Editing a minibinder against a Chryseobacterium TetR-type protein

The target is an HTH tetR-type domain-containing protein from Chryseobacterium. The site is a mostly helical surface where hydrophobic side chains lie among charged and polar ones.

Target sequence, possibly one domain of the protein: MARNVEFSEERAIDKAMEVFWTNGYTATSMRDLTDAMRINSSSLYNTIGDKHTLFIRCLEKYTEQRQQRFLELTQGQASALEQLKDLIKVVTLSIDQTPAACMAIKASFEMAERDPQIHSILKTDAEFSYNQVRGLLERAIAEGQLHNDLDMEATAHYIVNSFTGWYEMYILNKDKKQIQKMGDFLIKTLL

Starting binder, 64 residues in three helices: MSDEEREEAFEEALSAILERLGKYGDLGVSILAYRMVRKLMDSGPEDFDERADEIFEYLESKLR

The predicted pose of the binder on its target:
Amino acid sequence: MARNVEFSEERAIDKAMEVFWTNGYTATSMRDLTDAMRINSSSLYNTIGDKHTLFIRCLEKYTEQRQQRFLELTQGQASALEQLKDLIKVVTLSIDQTPAACMAIKASFEMAERDPQIHSILKTDAEFSYNQVRGLLERAIAEGQLHNDLDMEATAHYIVNSFTGWYEMYILNKDKKQIQKMGDFLIKTLL
Amino acid sequence: MSDEEREEAFEEALSAILERLGKYGDLGVSILAYRMVRKLMDSGPEDFDERADEIFEYLESKLR
Repeated sequence: MARNVEFSEERAIDKAMEVFWTNGYTATSMRDLTDAMRINSSSLYNTIGDKHTLFIRCLEKYTEQRQQRFLELTQGQASALEQLKDLIKVVTLSIDQTPAACMAIKASFEMAERDPQIHSILKTDAEFSYNQVRGLLERAIAEGQLHNDLDMEATAHYIVNSFTGWYEMYILNKDKKQIQKMGDFLIKTLL
Repeated sequence: MSDEEREEAFEEALSAILERLGKYGDLGVSILAYRMVRKLMDSGPEDFDERADEIFEYLESKLR
């Protein structure tokens, strides 16, 4: 069958990513993917690979782009404590607008224990998040805004883990104000 | 206007921008949005409707 529209691998990957965001890996069928990408199964296999290969490509693209943008866009002049408060507040204020965070969280629960490639990608992504929060805590201590006896490792893990828990709470309750209150509570516990 | 009313107005303004970003928003762009909207609302909140399109276009350029 002749093609009369230029195929873009990047555009097709973006469409596949949207499907995986909505359904998760396990619930996504090849038909869901080929319909969204507007190609047939033979073309998908010949250009990209199977469902697993496509999902790896989607997950890598998502995590790498998110990390790169975070580093580029969040450098600032504010104190480290204010940057940490802003981060927590932004997570709570955007809780209803982050379906892509759903993809990484879903993949972690569905796949990471049994799939070394998925595990490696998600572990690296989790380490990135931890390192950013820990760096802010270290700077806030150095700037005299947090106590120097703070357990930085435990606190950074608690903060990052809280984001995942708030996403789950939002799925269950659809109550953004509830999430904002949890963010305010977290900030209070740091002070 | 009270500090609580100012904060609520800021949160509403930010939510409007974040909703326009939709599924393409991520934490980095959202933090940038937070800072830009905070600065605008602190200095001239009445300008938000006029400046919202400019803010969104700038943020969208970072998603490229």

All structures and binding effects here are computed predictions, not measurements. Each variant is made from the best design so far, the incumbent, and compared with it.

Q: Binder loop residue K23 lies against target E18, W21 and P99, forming a salt bridge with E18. Binder S30 grazes target V90, and F48 makes no lasting target contact. Should I expect K23M+S30A+F48M to leave binding intact, or change it?

A: Expect a large change for the worse. M23 keeps only the E18 contact, without the salt bridge. That loss could matter, but so could an effect of F48M on the binder's own fold.

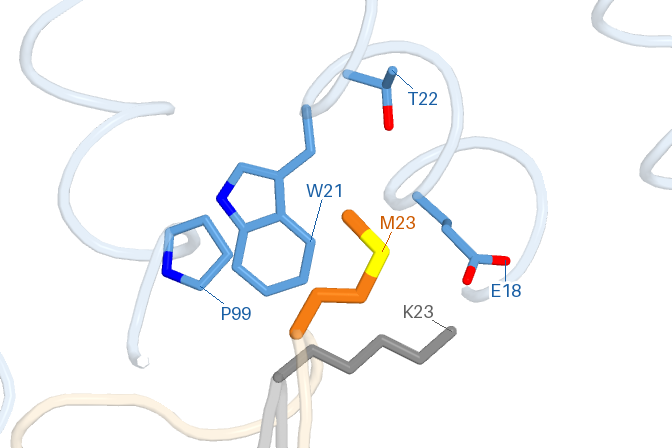
K23M beside target E18, W21 and P99, with the old side chain gray, the new one orange and target residues blue. Only one of the repeated predictions is pictured each time, with dashes for its possible hydrogen bonds; some don't hold up in repeat predictions, and the text doesn't count them.

Q: Binder E11 touches target L93 and hydrogen-bonds to Q180, K23 pairs with target E18, and R35 hydrogen-bonds to the backbone of target T74. Does E11K+K23R+R35I improve binding, or is it a liability?

A: It's a serious predicted liability. All three polar links disappear, the binder shifts, and I35 meets target E72 and L73. Binder D26 also loses its salt bridge to target R69, suggesting that the disruption spreads beyond the edits.

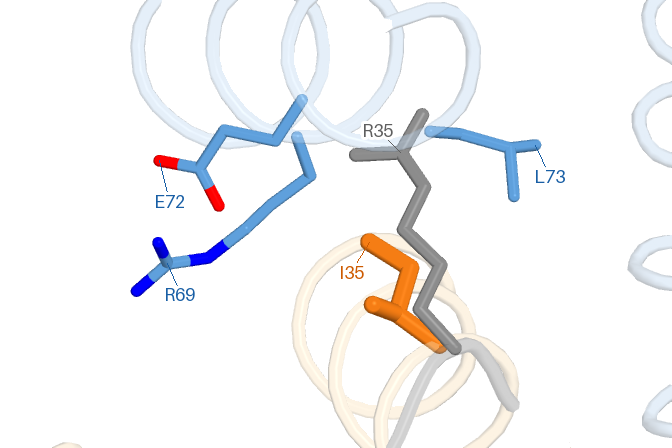
R35I near target R69, E72 and L73, with the old binder laid onto the new pose.

Q: Binder Y24, in the loop, only brushes target E18, as S30 does target V90. Is Y24N+S30A favourable or unfavourable for binding?

A: Strongly unfavourable in the prediction, which finds no reliable bound arrangement. Such faint original contacts don't explain the result.

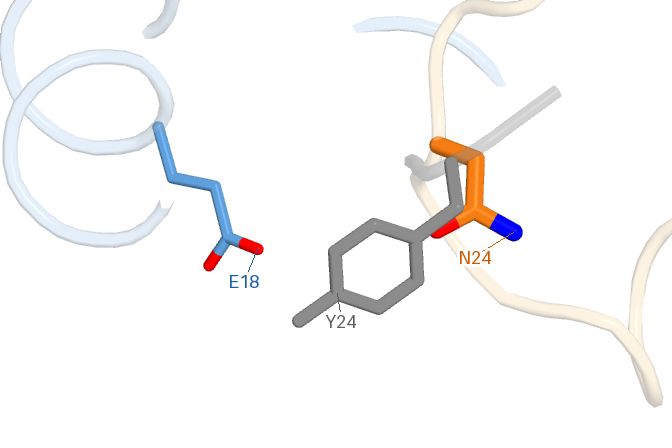
Y24N beside target E18.

Q: Binder G22 skims target Q97, while Y34, on helix 2, rests against target D86, K89, V90 and L93. Would the binder bind better or worse after G22M+Y34F?

A: Much worse, by prediction, and its placement becomes uncertain. The loop may need glycine's flexibility, or the tyrosine hydroxyl may suit its charged neighbours.

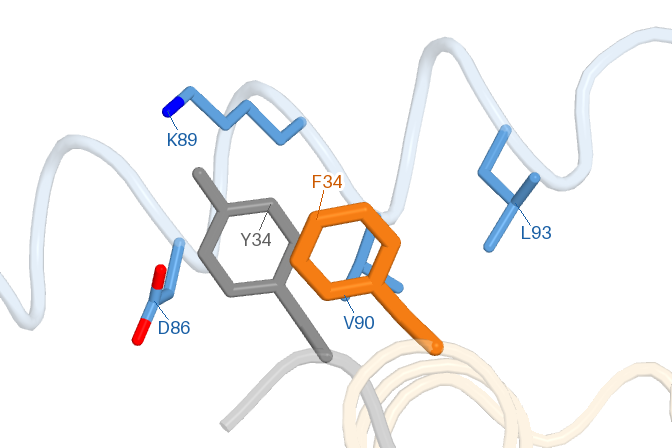
Y34F among target D86, K89, V90 and L93.

Q: On helix 2, binder L27 nestles against target F70 and L87, and Y34 covers the patch around target V90. Should I expect L27Y+Y34W to preserve binding, or change it?

A: Expect it to change, much for the worse. No convincing complex emerges. Both edits add bulk, which these patches may have no room for.

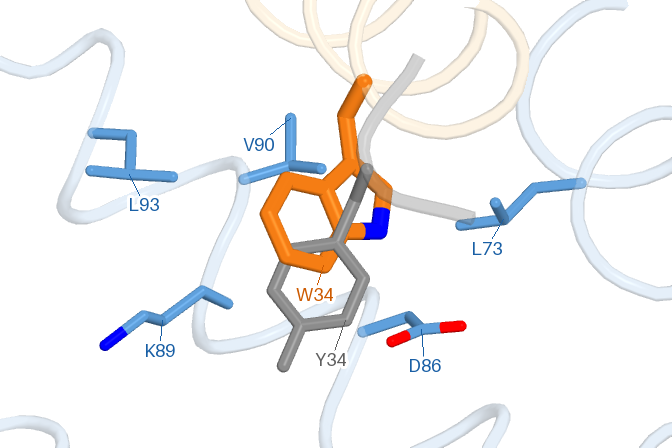
Y34W with target L73, D86, K89, V90 and L93.

Q: Binder S15 hydrogen-bonds to target K176, L18 touches target S94, and L63 leans on target R69. Does S15N+L18W+L63Y help binding, or hinder it?

A: It is predicted to hinder it badly, leaving the binder without a dependable position. Three larger side chains may crowd the interface, though none can be singled out.

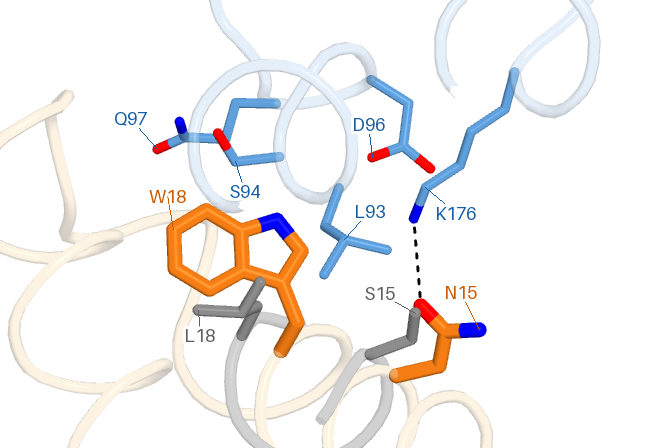
L18W+S15N near target L93, S94, Q97 and K176.

Q: Binder L18, on helix 1, contacts target S94, and V29, on helix 2, contacts target L73. Is L18Y+V29T favourable or unfavourable?

A: Very unfavourable, as modelled. Y18 reaches target L93, S94 and Q97, but T29 only grazes target R69 and L73, and binder S15 loses its hydrogen bond. The ring's wider reach apparently cannot offset those losses.

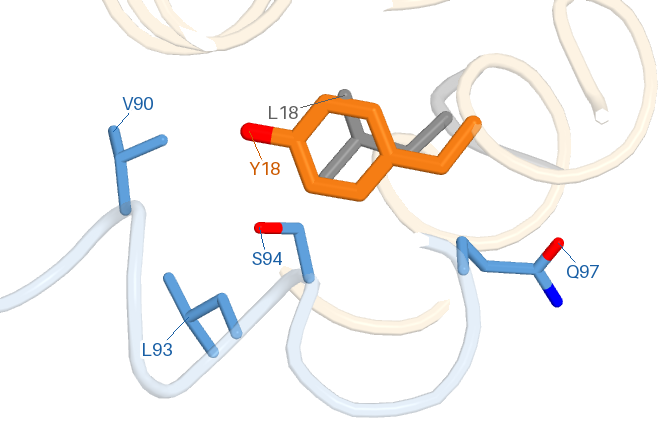
L18Y beside target V90, L93, S94 and Q97.

Q: Binder K23 sits against target E18, W21 and P99. At the end of helix 3, K62 touches target L73 and L63 touches target R69. Would binding be better or worse after K23M+K62L+L63V?

A: Better, by prediction, and this variant becomes the incumbent. M23 lies against target M17, E18 and W21, V63 keeps target R69, and L62 just brushes target L73. Methionine plausibly suits the hydrophobic M17 and W21, but K23M also appears in the poor first variant, so its companions matter.

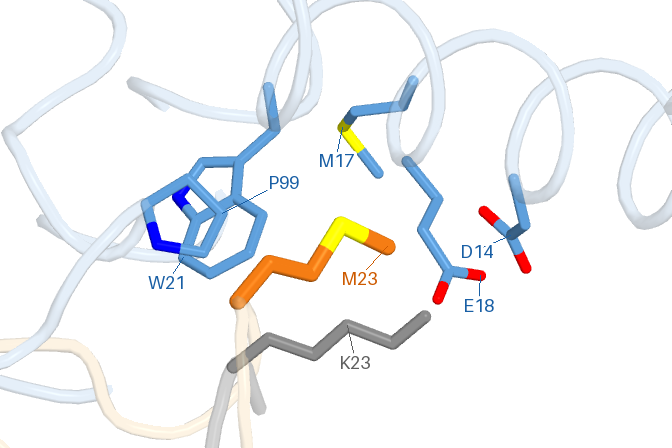
K23M with target M17, E18, W21 and P99.

Q: Binder I31 sits among target F70, T74, L87 and V90, E19 skims target Q97, and V63 contacts target R69. Should I expect E19I+I31E+V63I to leave binding intact, or change it?

A: Expect a steep decline, with no trustworthy placement. The likeliest cause is I31E, since burying a charge among hydrophobic side chains is costly.

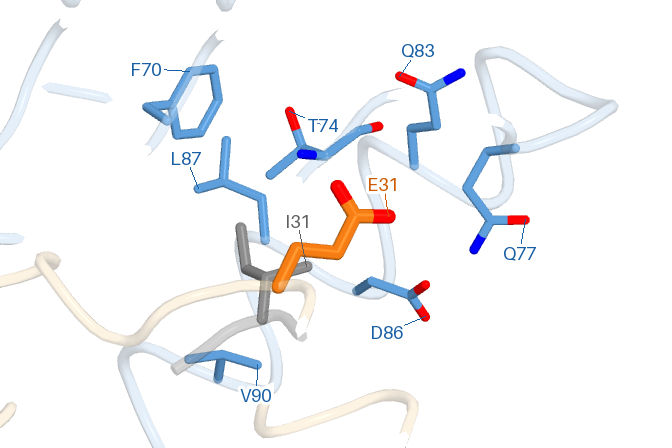
I31E near target F70, T74, L87 and V90, with the variant laid onto the earlier design's pose.

Q: Binder M23 contacts target M17, E18 and W21, and V63 rests on target R69. Does M23F+V63L improve binding, or is it a liability?

A: It's a predicted liability. Both positions keep their partners, binder Y24 gains a hydrogen bond to target E18, and binder L62 replaces L32 against target L73. These contacts don't readily explain the decline.

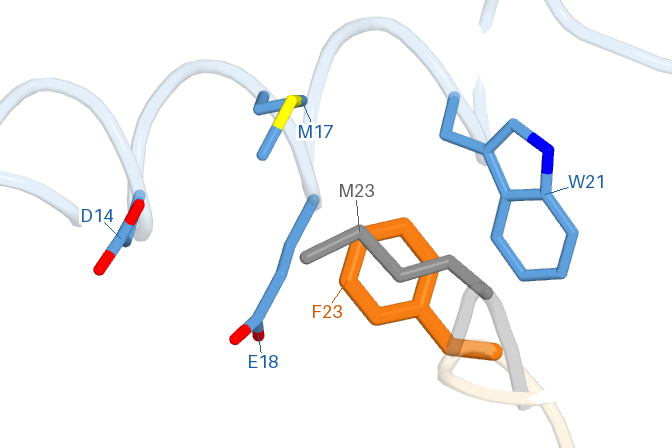
M23F beside target D14, M17, E18 and W21.

Q: Binder V29 touches target L73, and I31 occupies the patch around target F70 and L87. Is V29R+I31V favourable or unfavourable?

A: Highly unfavourable in the model, which cannot place the binder with confidence. Arginine brings a long, charged side chain to a hydrophobic contact, while valine may underfill isoleucine's space.

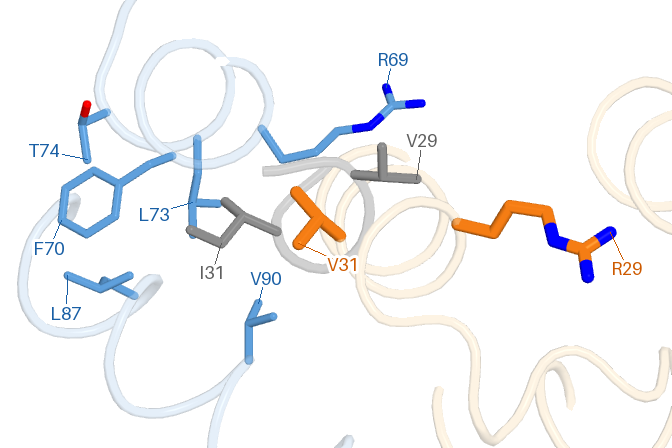
I31V+V29R among target F70, L73, T74, L87 and V90.

Q: Binder E11 contacts target L93 and Q180, E19 grazes target Q97, and G28 lightly touches target R69, F70, L73 and T74. Would binding be better or worse after E11D+E19K+G28A?

A: Worse, the prediction suggests. The shorter D11 hardly reaches its partners, and K19 remains peripheral. A28 presses on target R69, F70 and L73, but binder V29 loses target L73 and I31 loses target F70 and T74. The added methyl may prop helix 2 away.

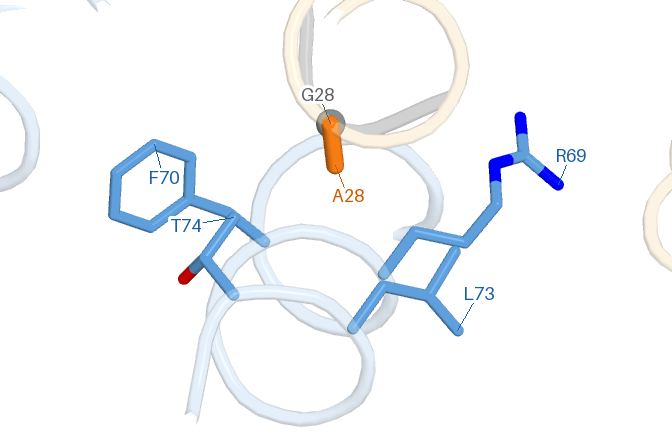
G28A facing target R69, F70, L73 and T74.

Q: Binder L27 meets target F70 and L87, and L32 meets target L73. Should I expect L27A+L32M to preserve binding, or change it?

A: Expect much weaker binding, with the bound arrangement unresolved. Alanine probably leaves a gap in the hydrophobic contact, although L32M may contribute.

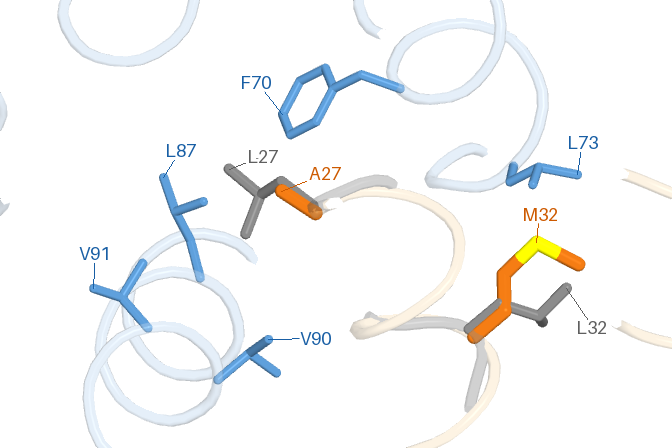
L27A+L32M near target F70, L73 and L87, with the variant laid onto the earlier design's pose.

Q: Binder loop residue D26 touches target R66 and forms a salt bridge with R69, while L27 contacts target F70 and L87. Is D26E+L27E an improvement or a liability?

A: A major predicted liability, with no credible complex. D26E keeps its charge but lengthens its reach. L27E puts a carboxylate at a hydrophobic contact, making it the stronger suspect.

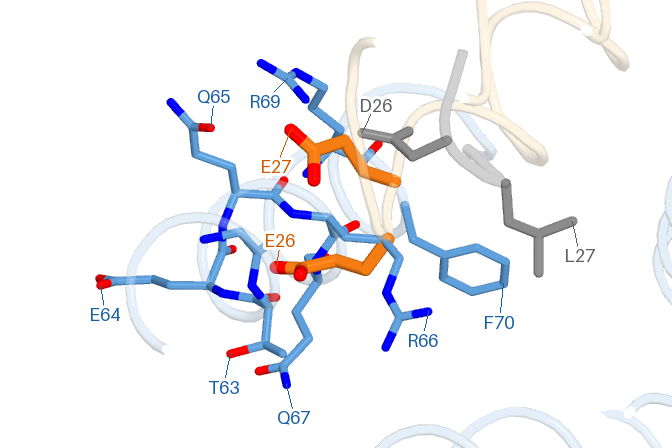
L27E+D26E near target R66, R69 and F70, with the variant laid onto the earlier design's pose.

Q: On helix 1, binder E11 and L14 both rest on target L93, and E11 hydrogen-bonds to target Q180. Is E11Q+L14F favourable or unfavourable?

A: Favourable, as computed, so both edits join the incumbent. Q11 and F14 still contact target L93, though the hydrogen bond is gone. The aromatic ring may cover that leucine better, or removing a charge beside it may help.

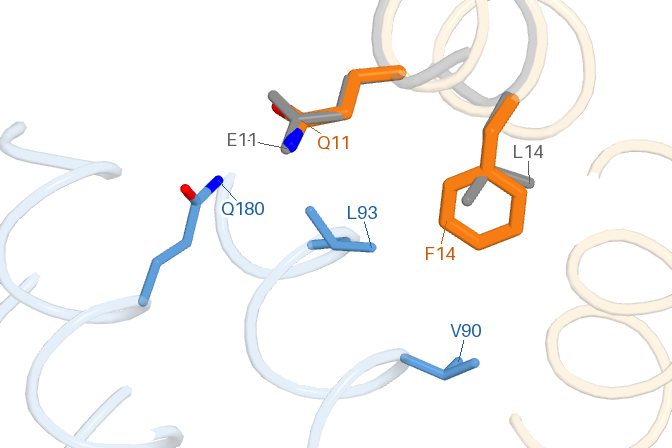
E11Q+L14F beside target V90, L93 and Q180.

Q: Binder Y24 now brushes target D14 and R69, and D53, on helix 3, has no consistent target contact. Would binding be better or worse after Y24N+D53E?

A: Neither; predicted binding is similar, and the incumbent stays. N24 gains a hydrogen bond to target R69, perhaps worth little because water competes for such bonds.

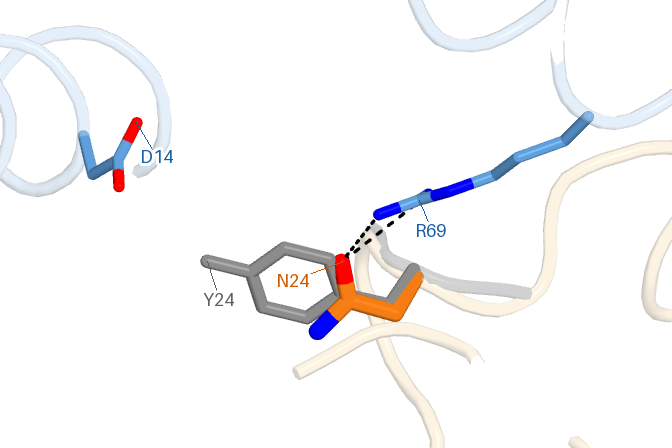
Y24N with target D14 and R69.

Q: Binder S30 grazes target V90, and E54, on helix 3, has no regular partner on the target. Should I expect S30A+E54R to leave binding intact, or change it?

A: Expect it to stay intact; neither edit is carried forward. A30 still only skims target V90, and R54 finds no partner. Both S30A and Y24N thus look tolerable on this incumbent, so their earlier poor result may reflect their pairing or the starting background.

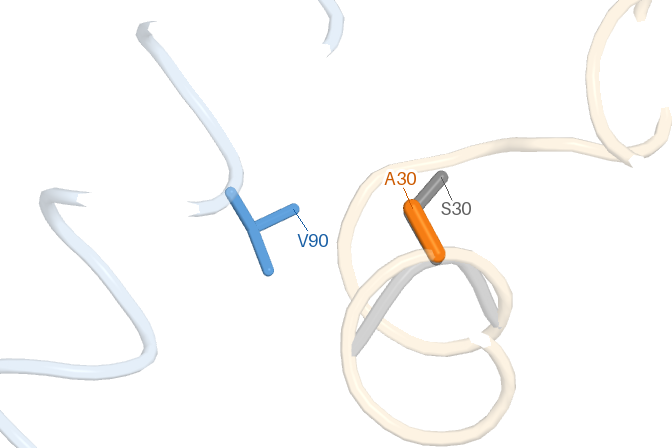
S30A beside target V90.

Q: Binder S15 hydrogen-bonds to target K176, L32 touches target L73, and Y34 lies across target D86, V90 and L93. Does S15W+L32E+Y34W improve binding, or is it a liability?

A: It's a severe predicted liability, leaving the binder's position in doubt. Losing serine's hydrogen bond, adding charge beside a leucine and enlarging the ring at position 34 could each contribute.

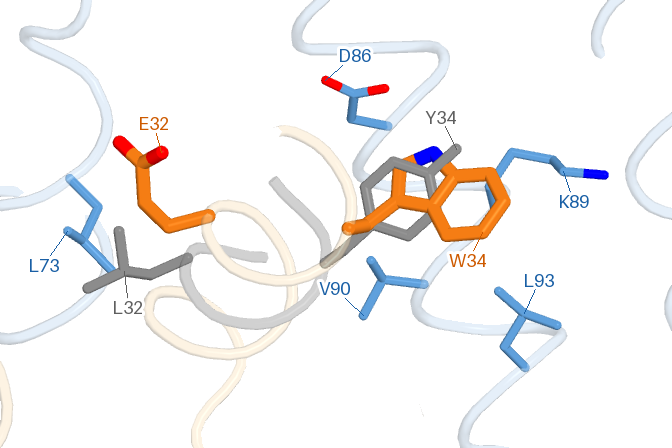
Y34W+L32E near target L73, D86, V90 and L93.

The best design overall carries E11Q+L14F+K23M+K62L+L63V. It is predicted to bind better than the start, and its interface is modelled with confidence.

Final sequence: MSDEEREEAFQEAFSAILERLGMYGDLGVSILAYRMVRKLMDSGPEDFDERADEIFEYLESLVR

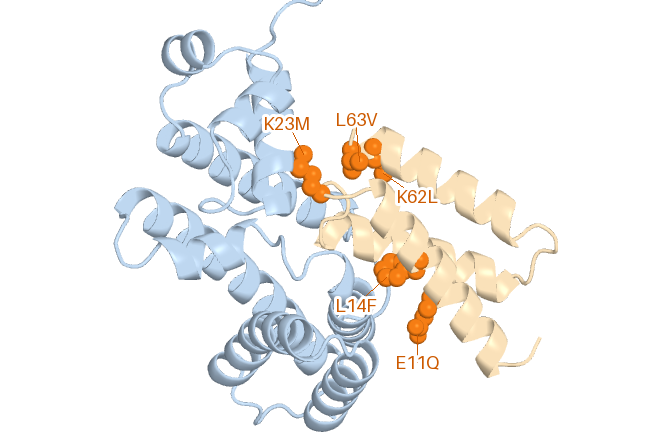
The final complex, with the target pale blue, the binder pale orange and side chains that differ from the start as orange spheres.

The predictions favour an interface built on binder helix 2. Medium-sized hydrophobic side chains, L27 and I31, meet target F70 and L87, while binder V29 and L32 cover target L73 and binder Y34 spans target D86, V90 and L93. Polar links surround them: binder D26 to target R69, S15 to target K176, and R35 to target Q77 and D86.

Further out, they favour a neutral Q11 and aromatic F14 against target L93, and a flexible, hydrophobic M23 beside target M17 and W21, accompanied by binder L62 and V63. These gains come as groups, so no single edit earns the credit.

The predictions argue against charge at binder positions 27, 29, 31 and 32, smaller side chains at 27 and 31, and extra bulk at 15, 18, 27, 28 and 34. Those warnings also rest on combined edits, but together they favour preserving the close hydrophobic fit of helix 2 and refining the contacts around it.